The target is Enhancer of rudimentary homolog from Naegleria: MSKGHSILLVQFEKSAQSRTYFDYESVSEMADGVCKLFERSLKKINSSKSKVQYSVADLHDWIDRLTDITCLTFKDAAYIPHDRDWIKKTVYNHLKKTVEKANKSNNNNN

The starting antibody Fv, with heavy (HC) and light (LC) chains each numbered sequentially: VH: EVQLQQSGAELVRPGASVKLSCTASGFTYTDQYMHWVKQRPEQGLEWIGRIMPRSGLIEYDPSFQGKATITADTSSNTAYLELSSLTSEDTAVYYCTRGIRRYSAIMEYWGQGTSVTVSS VL: DIQMTQSPASLSASVGETVTITCRASGNFFPTFAWYQQKQGKSPQLLVYNDDILADGVPSRFSGSGSGTQYSLKINSLQPEDFGSYYCQHKAFGSPVTFGGGTKLEVK

The predicted pose of the binder on its target:
């Protein structure tokens, strides 16, 4: 199993039938996957609006409402479990890095 | 054990600015949204906005854009609310609150409130 | 923009009665919901969050219910310490936190 392979365990609703999992090749891909799940939920409700603006605070509020969420990351021949708070922080850091990368490319600072 | 301690009452003149503070102590989790809530005499609660102190993420109610500025200092566990261009409409008690650990938008802990009086 | 309609605005009741306060929101996009009690001269205190979870130390005579756009707070067998003001709170995605207009519960 490759380093950084991540398994996201989610229960969307109170019903156990809403339990599922997603697997990703890296923590960065997992973080992007969480953002995409939220965006899909926004589009489902706002189908007539192609553009839906949201803040990181909105994303955190959405993660709060999920019945359950856990991430397992592969490191040193084992999967390490991470809780909701870790996932919220990881997604924030992912979005922050995306903005910083765009700014460096524009500025040609290195 | 858990406390939100707010700064003391303010008596200010119209057109001035005021900066209120709220210091958090006793929490086992250090990064959570802090909210500010306004209550005018004999009126209900109005949400002003919130900040996630470490990241600096801020959300305001649109009606407080340009009136309120929320900041935080993580080294002192203190959130601030600055109110500008004060009028009699700003006379109120201002509460700081902290979200419950699981649900950032639900206000579990409330400070004692800071009374601001704008005399005109 | 979420509009909160809380009713009734005031309510007179006797100790031992059961009362119900309602709150309606204009939107229901993944809402977070709460009820707060404020006694005269005091800070608000959390009573119930989401639809039915009692905050620590809140007596079981308080109960919440509802979903989506409509929520109720029920107080069974009123006690003297229950008189005061009650506020609902709603937070939907993309909108600010919004409070209901309040319900003043007075002794009859």
């Amino acid at each position: 199993m490759s380093k950084g392979h991540s398994i996201l365990l989610v229960q969307f609703e109170k019903s156990a039938q809403s339990r599922t999992y997603f697997d990703y090749e890296s923590v960065s891909e997992m973080a992007d996957g969480v953002c995409k799940l939220f965006e899909r939920s926004l589009k489902k409700i706002n189908s007539s609006k192609s553009k839906v603006q949201y803040s990181v605070a909105d994303l955190h509020d959405w993660i709060d409402r999920l019945t359950d969420i856990t991430c397992l990351t592969f490191k040193d021949a084992a999967y390490i479990p991470h809780d909701r708070d870790w996932i919220k922080k990881t997604v924030y850091n992912h979005l922050k890095k995306t903005v910083e990368k765009a700014n460096k490319s524009n500025n040609n600072n290195n | 054990e858990v406390q939100l301690q707010q700064s003391g009452a303010e008596l200010v003149r119209p057109g001035a600015s005021v900066k209120l503070s709220c210091t958090a102590s006793g929490f086992t989790y250090t990064d959570q949204y802090m909210h500010w809530v306004k209550q005018r005499p004999e009126q209900g609660l109005e949400w002003i906005g919130r900040i996630m102190p470490r990241s600096g993420l801020i959300e305001y109610d649109p009606s407080f854009q340009g009136k309120a500025t929320i900041t935080a200092d993580t080294s002192s566990n203190t959130a601030y609310l600055e109110l500008s261009s004060l009028t009699s409409e700003d006379t109120a008690v201002y509460y700081c609150t902290r979200g419950i650990r699981r649900y950032s938008a639900i206000m579990e802990y409330w400070g004692q409130g800071t009374s601001v009086t704008v005399s005109s | 923009d979420i509009q909160m309609t809380q009713s009734p605005a005031s309510l007179s009741a006797s100790v031992g009665e059961t009362v119900t306060i309602t709150c309606r929101a204009s939107g229901n996009f993944f809402p977070t919901f709460a009820w707060y009690q404020q006694k005269q001269g005091k800070s608000p205190q959390l009573l119930v969050y989401n639809d039915d979870i009692l905050a620590d130390g809140v007596p079981s005579r308080f109960s919440g219910s509802g979903s989506g756009t409509q929520y109720s707070l029920k107080i069974n067998s009123l006690q003297p310490e229950d008189f005061g003001s009650y506020y609902c709170q709603h937070k939907a995605f993309g909108s600010p936190v919004t409070f209901g207009g309040g319900t003043k519960l007075e002794v009859k």

All structures and outcomes here are computed predictions rather than measurements, and real binding may differ.

The first variant combines HC R54->E with LC F93->V and far outperforms the starting design in silico, so it becomes the parent sequence. LC F93 lies against target F38 alone, whereas the smaller valine also fits against target D58, D61 and W62. HC position 54 has no steady contact before or after, though HC D31 gains a salt bridge to target K89. The valine's fit is a plausible cause, but neither mutation is tested alone.

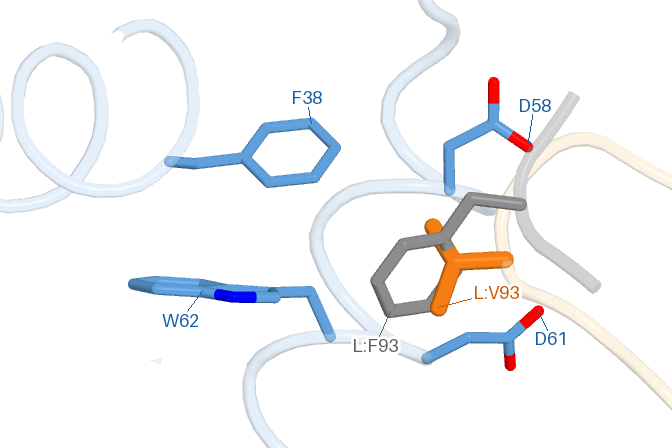
LC F93->V with target F38, D58, D61 and W62; close-ups show the old side chain in gray, the new one in orange and target residues in blue. The close-ups each come from a single predicted structure, whose polar contacts are dashed; the description keeps to bonds found in a majority of the models.

HC R50->H with HC R102->L is predicted to be harmless but no improvement, and the parent sequence stays. HC R50 forms a salt bridge with target D61, while histidine only grazes target A57. HC R102 hydrogen-bonds to the backbone of target D64 and L66, close to the like-charged target R84; leucine simply rests on D64. The pose shifts and HC S104 gains hydrogen bonds to target D61, which may offset the losses.

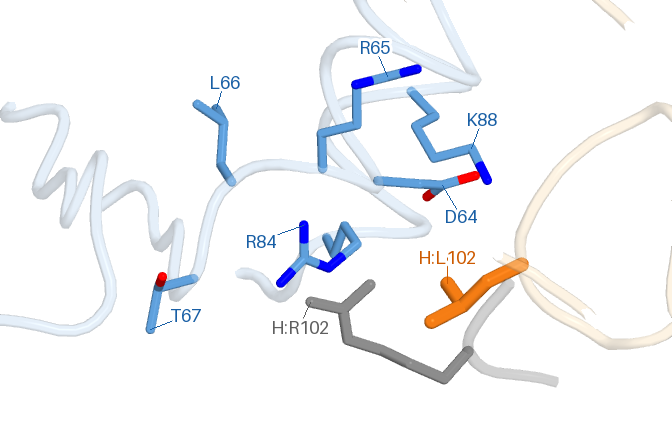
HC R102->L among target D64, L66, R84 and K88.

For HC Y103->K with LC D51->G, the predicted effect is strongly negative. Lysine replaces the tyrosine's packing on target D64 with a hydrogen bond to its backbone, and glycine gives up the salt bridge from LC D51 to target K14. The neighbouring HC R102 also loses its bonds to the target backbone, which may add to the cost.

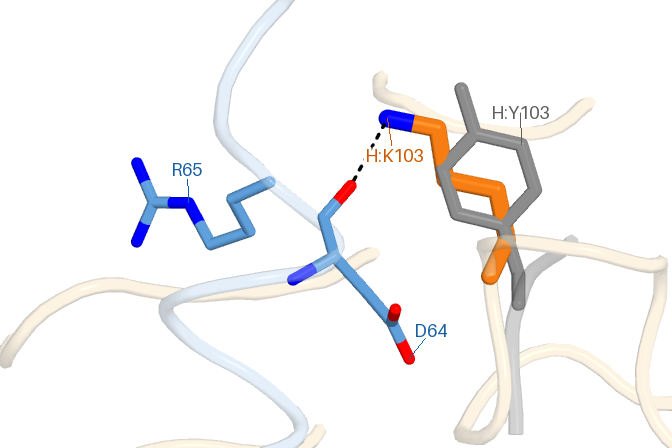
HC Y103->K beside target D64 and R65.

The variant with HC R102->Y and LC P31->S is a poorer predicted binder than the parent sequence. Tyrosine lies against target R84 and D85 and hydrogen-bonds to target D83, abandoning the arginine's bonds to the backbone of target D64 and L66. LC S31 keeps the proline's backbone hydrogen bond to target R65, so the contacts cast more suspicion on the HC mutation.

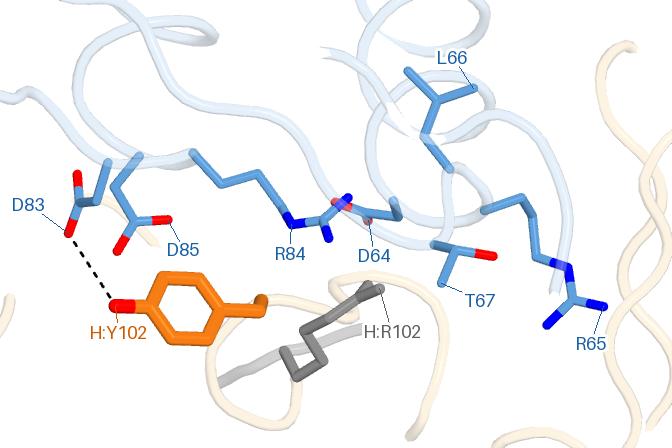
HC R102->Y with target D64, L66, D83, R84 and D85.

HC Y33->S together with LC F29->G underperforms in silico. HC Y33 only brushes target A57 and H60, and serine makes no steady contact. LC F29 covers a largely hydrophobic helical patch of target F38, S41, L42 and I45, whereas glycine just reaches target N46. Removing that nonpolar cover is the likelier cost, even though nearby LC residues take over some of it.

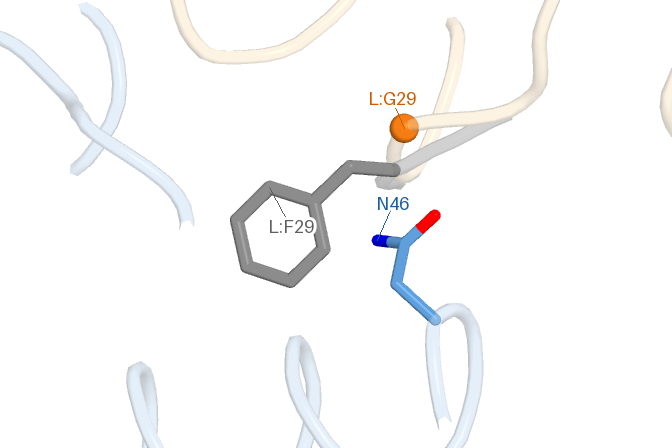
LC F29->G near target N46, with the old binder laid onto the new pose.

Pairing HC R102->H with HC Y103->E is predicted to be very harmful. Histidine only skims target D64 and D85, without the arginine's hydrogen bonds to the target backbone. Glutamate trades the tyrosine's packing on target D64 for a salt bridge with target R65. The new charge pair apparently cannot make up for what the loop loses.

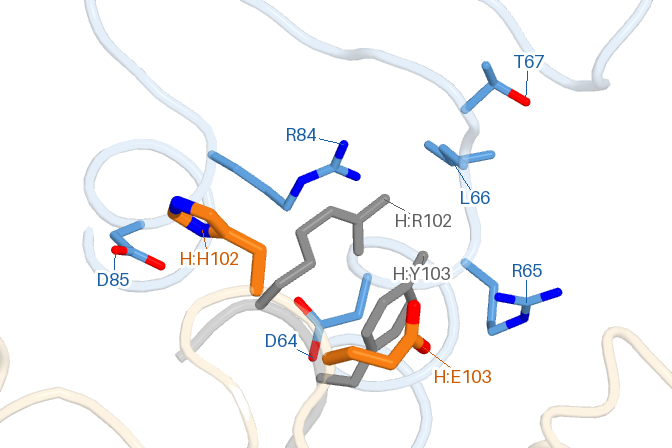
HC R102->H and HC Y103->E with target D64, R65, L66 and D85.

With HC R102->Y and HC S104->T, the design underperforms by a wide margin in silico. Tyrosine again turns to target D83, R84 and D85 in place of the backbone that arginine holds. Threonine preserves the serine's hydrogen bonds to target D64, but HC Y103 no longer rests on that residue. The extra methyl group may disturb the loop, although its effect is not isolated.

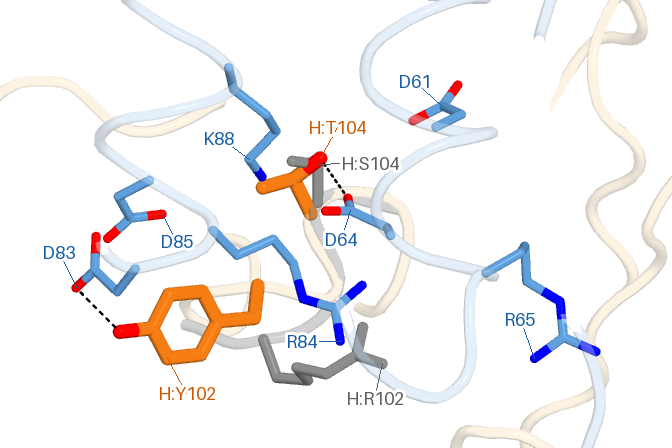
HC R102->Y and HC S104->T with target D61, D64, D83, R84 and D85.

HC D31->T plus HC R102->G has a negative predicted effect. Threonine stays against target K89 but exchanges the salt bridge for a hydrogen bond to target D85. Glycine loses the arginine's contacts, and its backbone bonds to target K88 instead. HC R101 gains a salt bridge to target D83, perhaps softening the loss, while LC G94 loses its backbone bond to target D58.

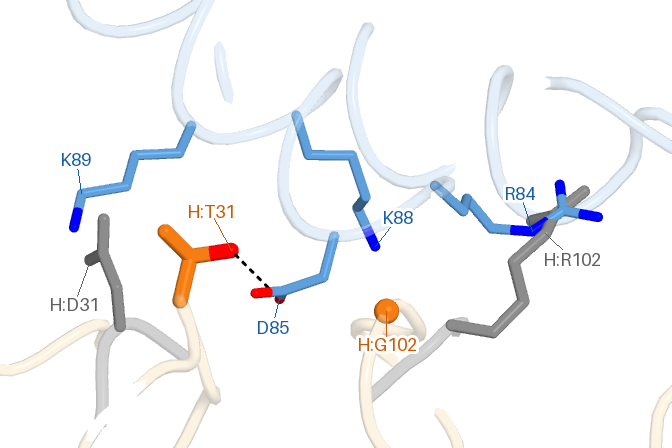
HC R102->G and HC D31->T with target R84, D85, K88 and K89, the old binder laid onto the new pose.

HC R50->Y with LC F30->M performs about level with the parent sequence in silico and is not carried forward. Tyrosine gives up the salt bridge to target D61 for a glancing contact with target A57. LC F30 sits on target W62 and R65, while the flexible methionine spreads over target F38, S41, L42, I45 and W62 in a shifted pose. Broader hydrophobic contact may balance the missing charge pair.

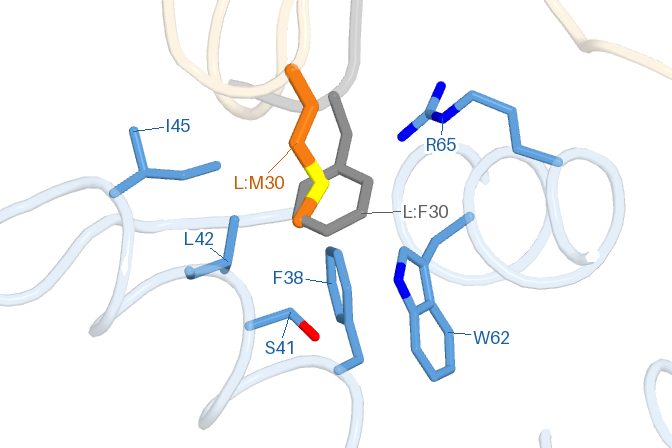
LC F30->M with target F38, S41, L42, I45, W62 and R65, the old binder laid onto the new pose.

Combining HC D31->S and HC R102->K gives a much poorer predicted binder. Serine loses the salt bridge to target K89, although HC E54 forms one in its place. Lysine keeps the arginine's charge but hardly reaches target D64 and makes none of its hydrogen bonds. This suggests that positive charge alone cannot stand in for the guanidinium group, which can donate hydrogen bonds across a broad, flat edge.

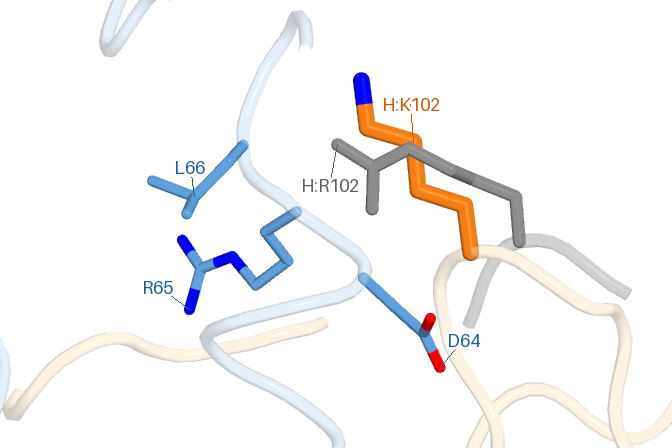
HC R102->K beside target D64, R65 and L66, with the old binder laid onto the new pose.

LC V93->G with LC G94->S is predicted to be severely harmful. In the parent sequence, the valine nestles against target F38, D58, D61 and W62, and the glycine's backbone bonds to target D58. The variant cannot be placed reliably on the target, so its contacts are unknown. Lost packing and altered loop geometry are both possible causes.

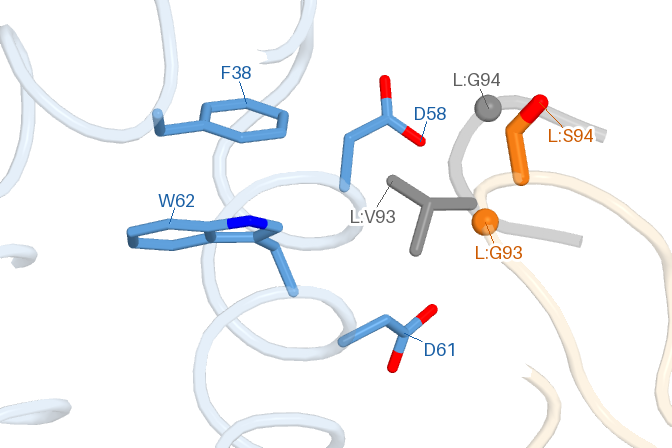
LC V93->G and LC G94->S with target F38, D58, D61 and W62.

The predicted effect of HC R101->D with LC F29->L is large and negative. HC R101 sits at the edge of target D85, and LC F29 covers target F38, S41, L42 and I45. The variant's pose is too uncertain to interpret. An aspartate near target D85 could be repelled, but this pair cannot separate that from the change in LC packing.

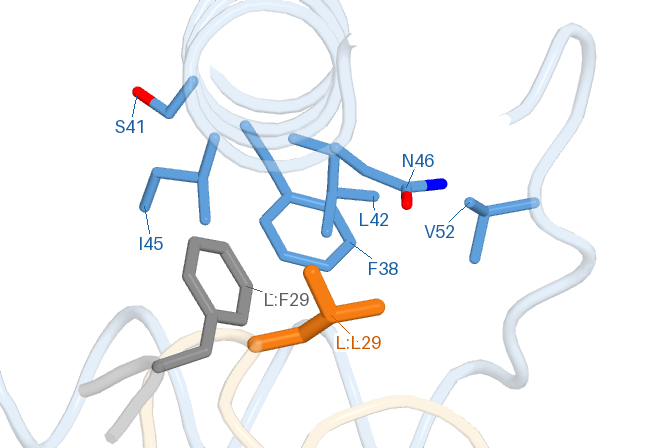
LC F29->L with target F38, S41, L42, I45, N46 and V52.

A variant carrying HC M52->Y, S55->T, Y103->E and A105->P is a better predicted binder and becomes the parent sequence. HC M52 and A105 have no steady contacts, whereas the new tyrosine lies against target H60 and K88 and the proline against target D61. Threonine keeps the serine's contact with target Y92 and adds target K89. Glutamate gives up packing on target D64 and only grazes target R65.

Fuller packing along the target's helices probably explains the gain, though no single mutation can be credited. HC Y103->E is evidently tolerable here, which points toward HC R102->H as the problem in their earlier pairing.

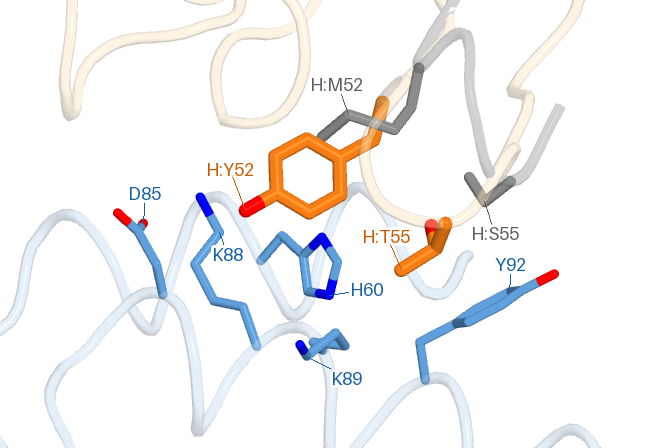
HC S55->T and HC M52->Y with target H60, D85, K88, K89 and Y92.

HC Y33->W with LC F29->L is predicted to be helpful, and both mutations enter the parent sequence. Tryptophan keeps the tyrosine's packing on target A57 and H60 without its hydrogen bond to H60. Leucine retains the phenylalanine's contacts with target I45, N46 and V52 but leaves target L42. Meanwhile HC L57 reaches target H60 and LC F30 reaches target F38, so the benefit may come from neighbours settling in. The result also makes HC R101->D the likelier culprit in the earlier variant with this leucine, although the background differs.

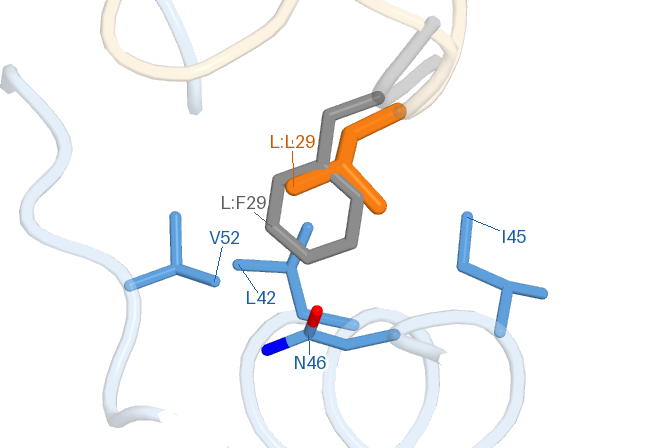
LC F29->L beside target L42, I45, N46 and V52.

The set HC T55->F, G56->F, R102->D and S104->K greatly underperforms in silico. HC F55 adds target H60 to the threonine's contacts, while HC F56 loses the glycine's faint touch on target Y92. Aspartate gains a salt bridge to target K88 but drops the arginine's backbone bonds and sits close to the acidic target D64 and D85. Lysine swaps the serine's hydrogen bond to target D61 for contact with target R65. Charge repulsion and lost hydrogen bonds plausibly outweigh the added packing.

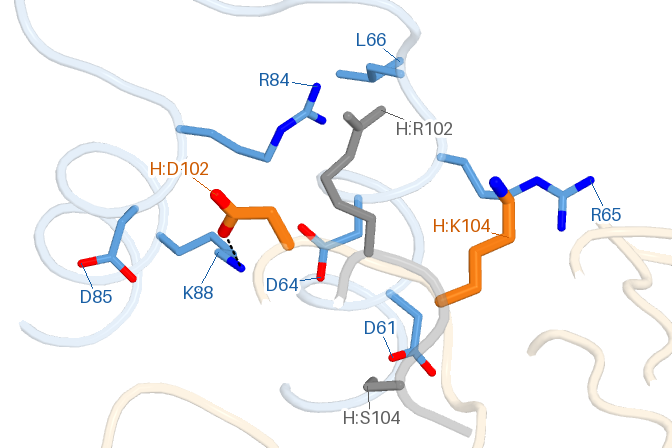
HC R102->D and HC S104->K with target D61, D64, R65, D85 and K88.

HC E59->D with LC F30->H, P31->Q and G94->E yields a far poorer predicted binder. LC F30 spans target F38, S41, L42, I45, W62 and R65, while the more polar histidine holds no steady contact, probably the main loss. Glutamine rests on target R65 without the proline's backbone hydrogen bond. LC E94 keeps the backbone bond to target D58 and adds contact with target Q53, and HC D59 stays against target A57.

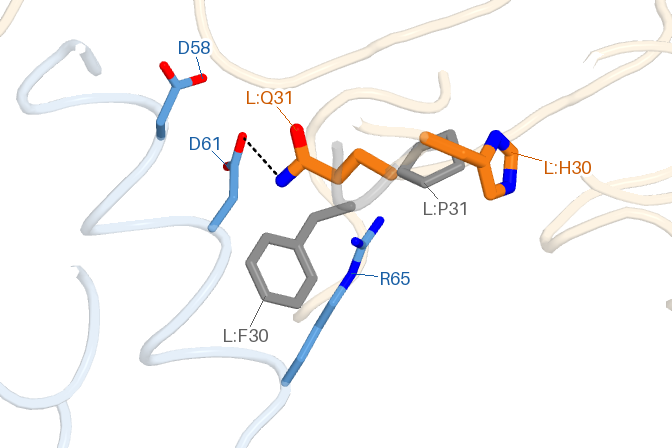
LC F30->H and LC P31->Q with target D58, D61 and R65, the old binder laid onto the new pose.

Together, HC D31->G, Y52->D and G56->T and LC L29->K have a strongly negative predicted effect. No dependable pose emerges, so only the old contacts offer clues. HC Y52 lies on target H60 and LC L29 on target I45, N46 and V52, and charged replacements may suit these packing roles badly. HC D31 merely sits near the like-charged target D85, and HC G56 only brushes target Y92.

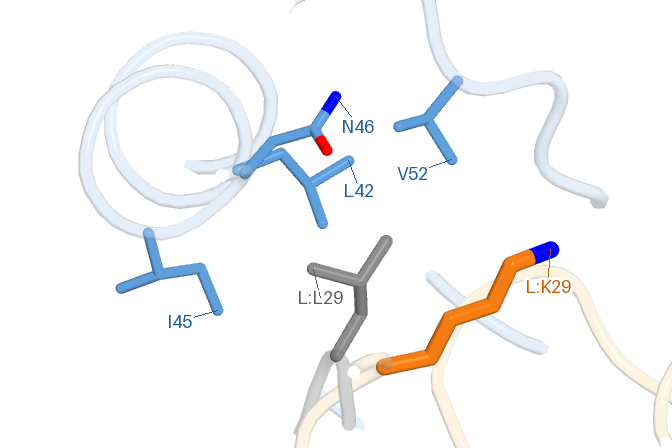
LC L29->K with target L42, I45, N46 and V52, the variant laid onto the earlier design's pose.

HC D31->R with LC G94->N is predicted to be very harmful. Arginine turns a like-charge encounter with target D85 into a salt bridge, and asparagine keeps the backbone bond to target D58, so the local contacts do not explain the result. Elsewhere, HC R102 loses its bonds to target D64 and L66 and HC L57 leaves target H60, hinting at an indirect disturbance.

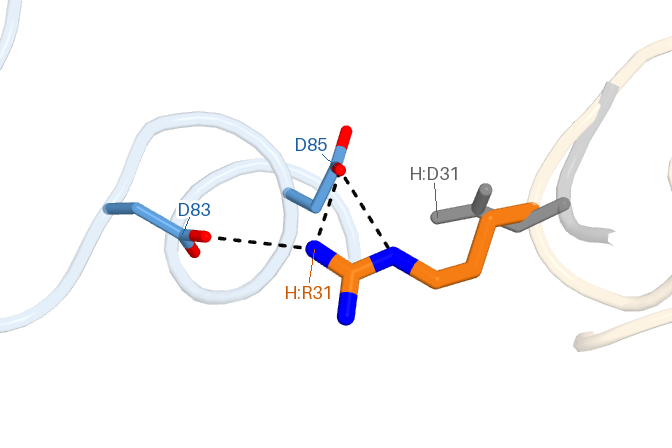
HC D31->R near target D83 and D85.

The best design overall carries HC Y33->W, M52->Y, R54->E, S55->T, Y103->E and A105->P, with LC F29->L and F93->V. It far outperforms the starting design in silico, and its interface is predicted with confidence.

Its sequence is: VH: EVQLQQSGAELVRPGASVKLSCTASGFTYTDQWMHWVKQRPEQGLEWIGRIYPETGLIEYDPSFQGKATITADTSSNTAYLELSSLTSEDTAVYYCTRGIRRESPIMEYWGQGTSVTVSS VL: DIQMTQSPASLSASVGETVTITCRASGNLFPTFAWYQQKQGKSPQLLVYNDDILADGVPSRFSGSGSGTQYSLKINSLQPEDFGSYYCQHKAVGSPVTFGGGTKLEVK

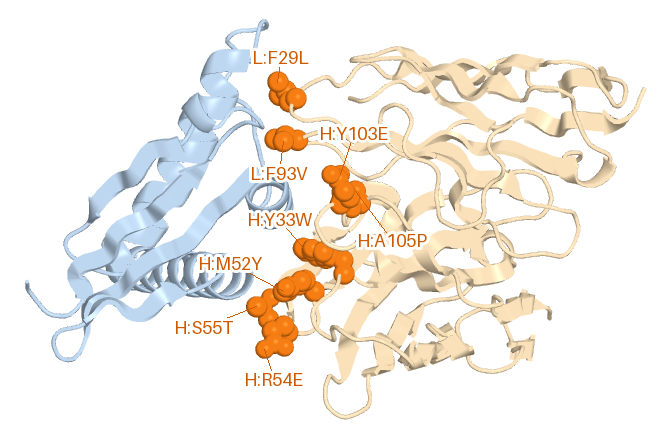
The whole final complex, with the target in pale blue, the binder in pale orange and side chains that differ from the start as orange spheres.

The predictions favor nonpolar cover for the target surface around F38, L42, I45, V52 and W62, supplied by LC L29, F30 and V93; methionine also appears acceptable at LC 30. They favor aromatic side chains at HC 33 and 52 against target H60, with HC T55 and L57 on target Y92 and HC P105 on target D61. Because the mutations come in groups, these preferences for single positions are inferences.

Polar contacts complete the modelled interface. HC R102 hydrogen-bonds to the backbone of target D64 and L66, HC S104 bonds to target D61, and the backbones of LC P31 and G94 bond to target R65 and D58. HC R50, HC R101 and LC K91 pair with target D61, D85 and D58 respectively, and HC E54 with target K89, although HC R50 appears replaceable.

The predictions argue against glycine, polar or charged residues at the hydrophobic LC positions, and against aspartate at HC 101 or 102 near the target's acidic residues. They also favor keeping LC G94, HC S104 and HC R102: every variant that replaces one of them underperforms, except for a tie with leucine at HC 102 in a shifted pose. A new salt bridge is a poor predicted trade when the hydrogen bonds to the target backbone are lost along with it.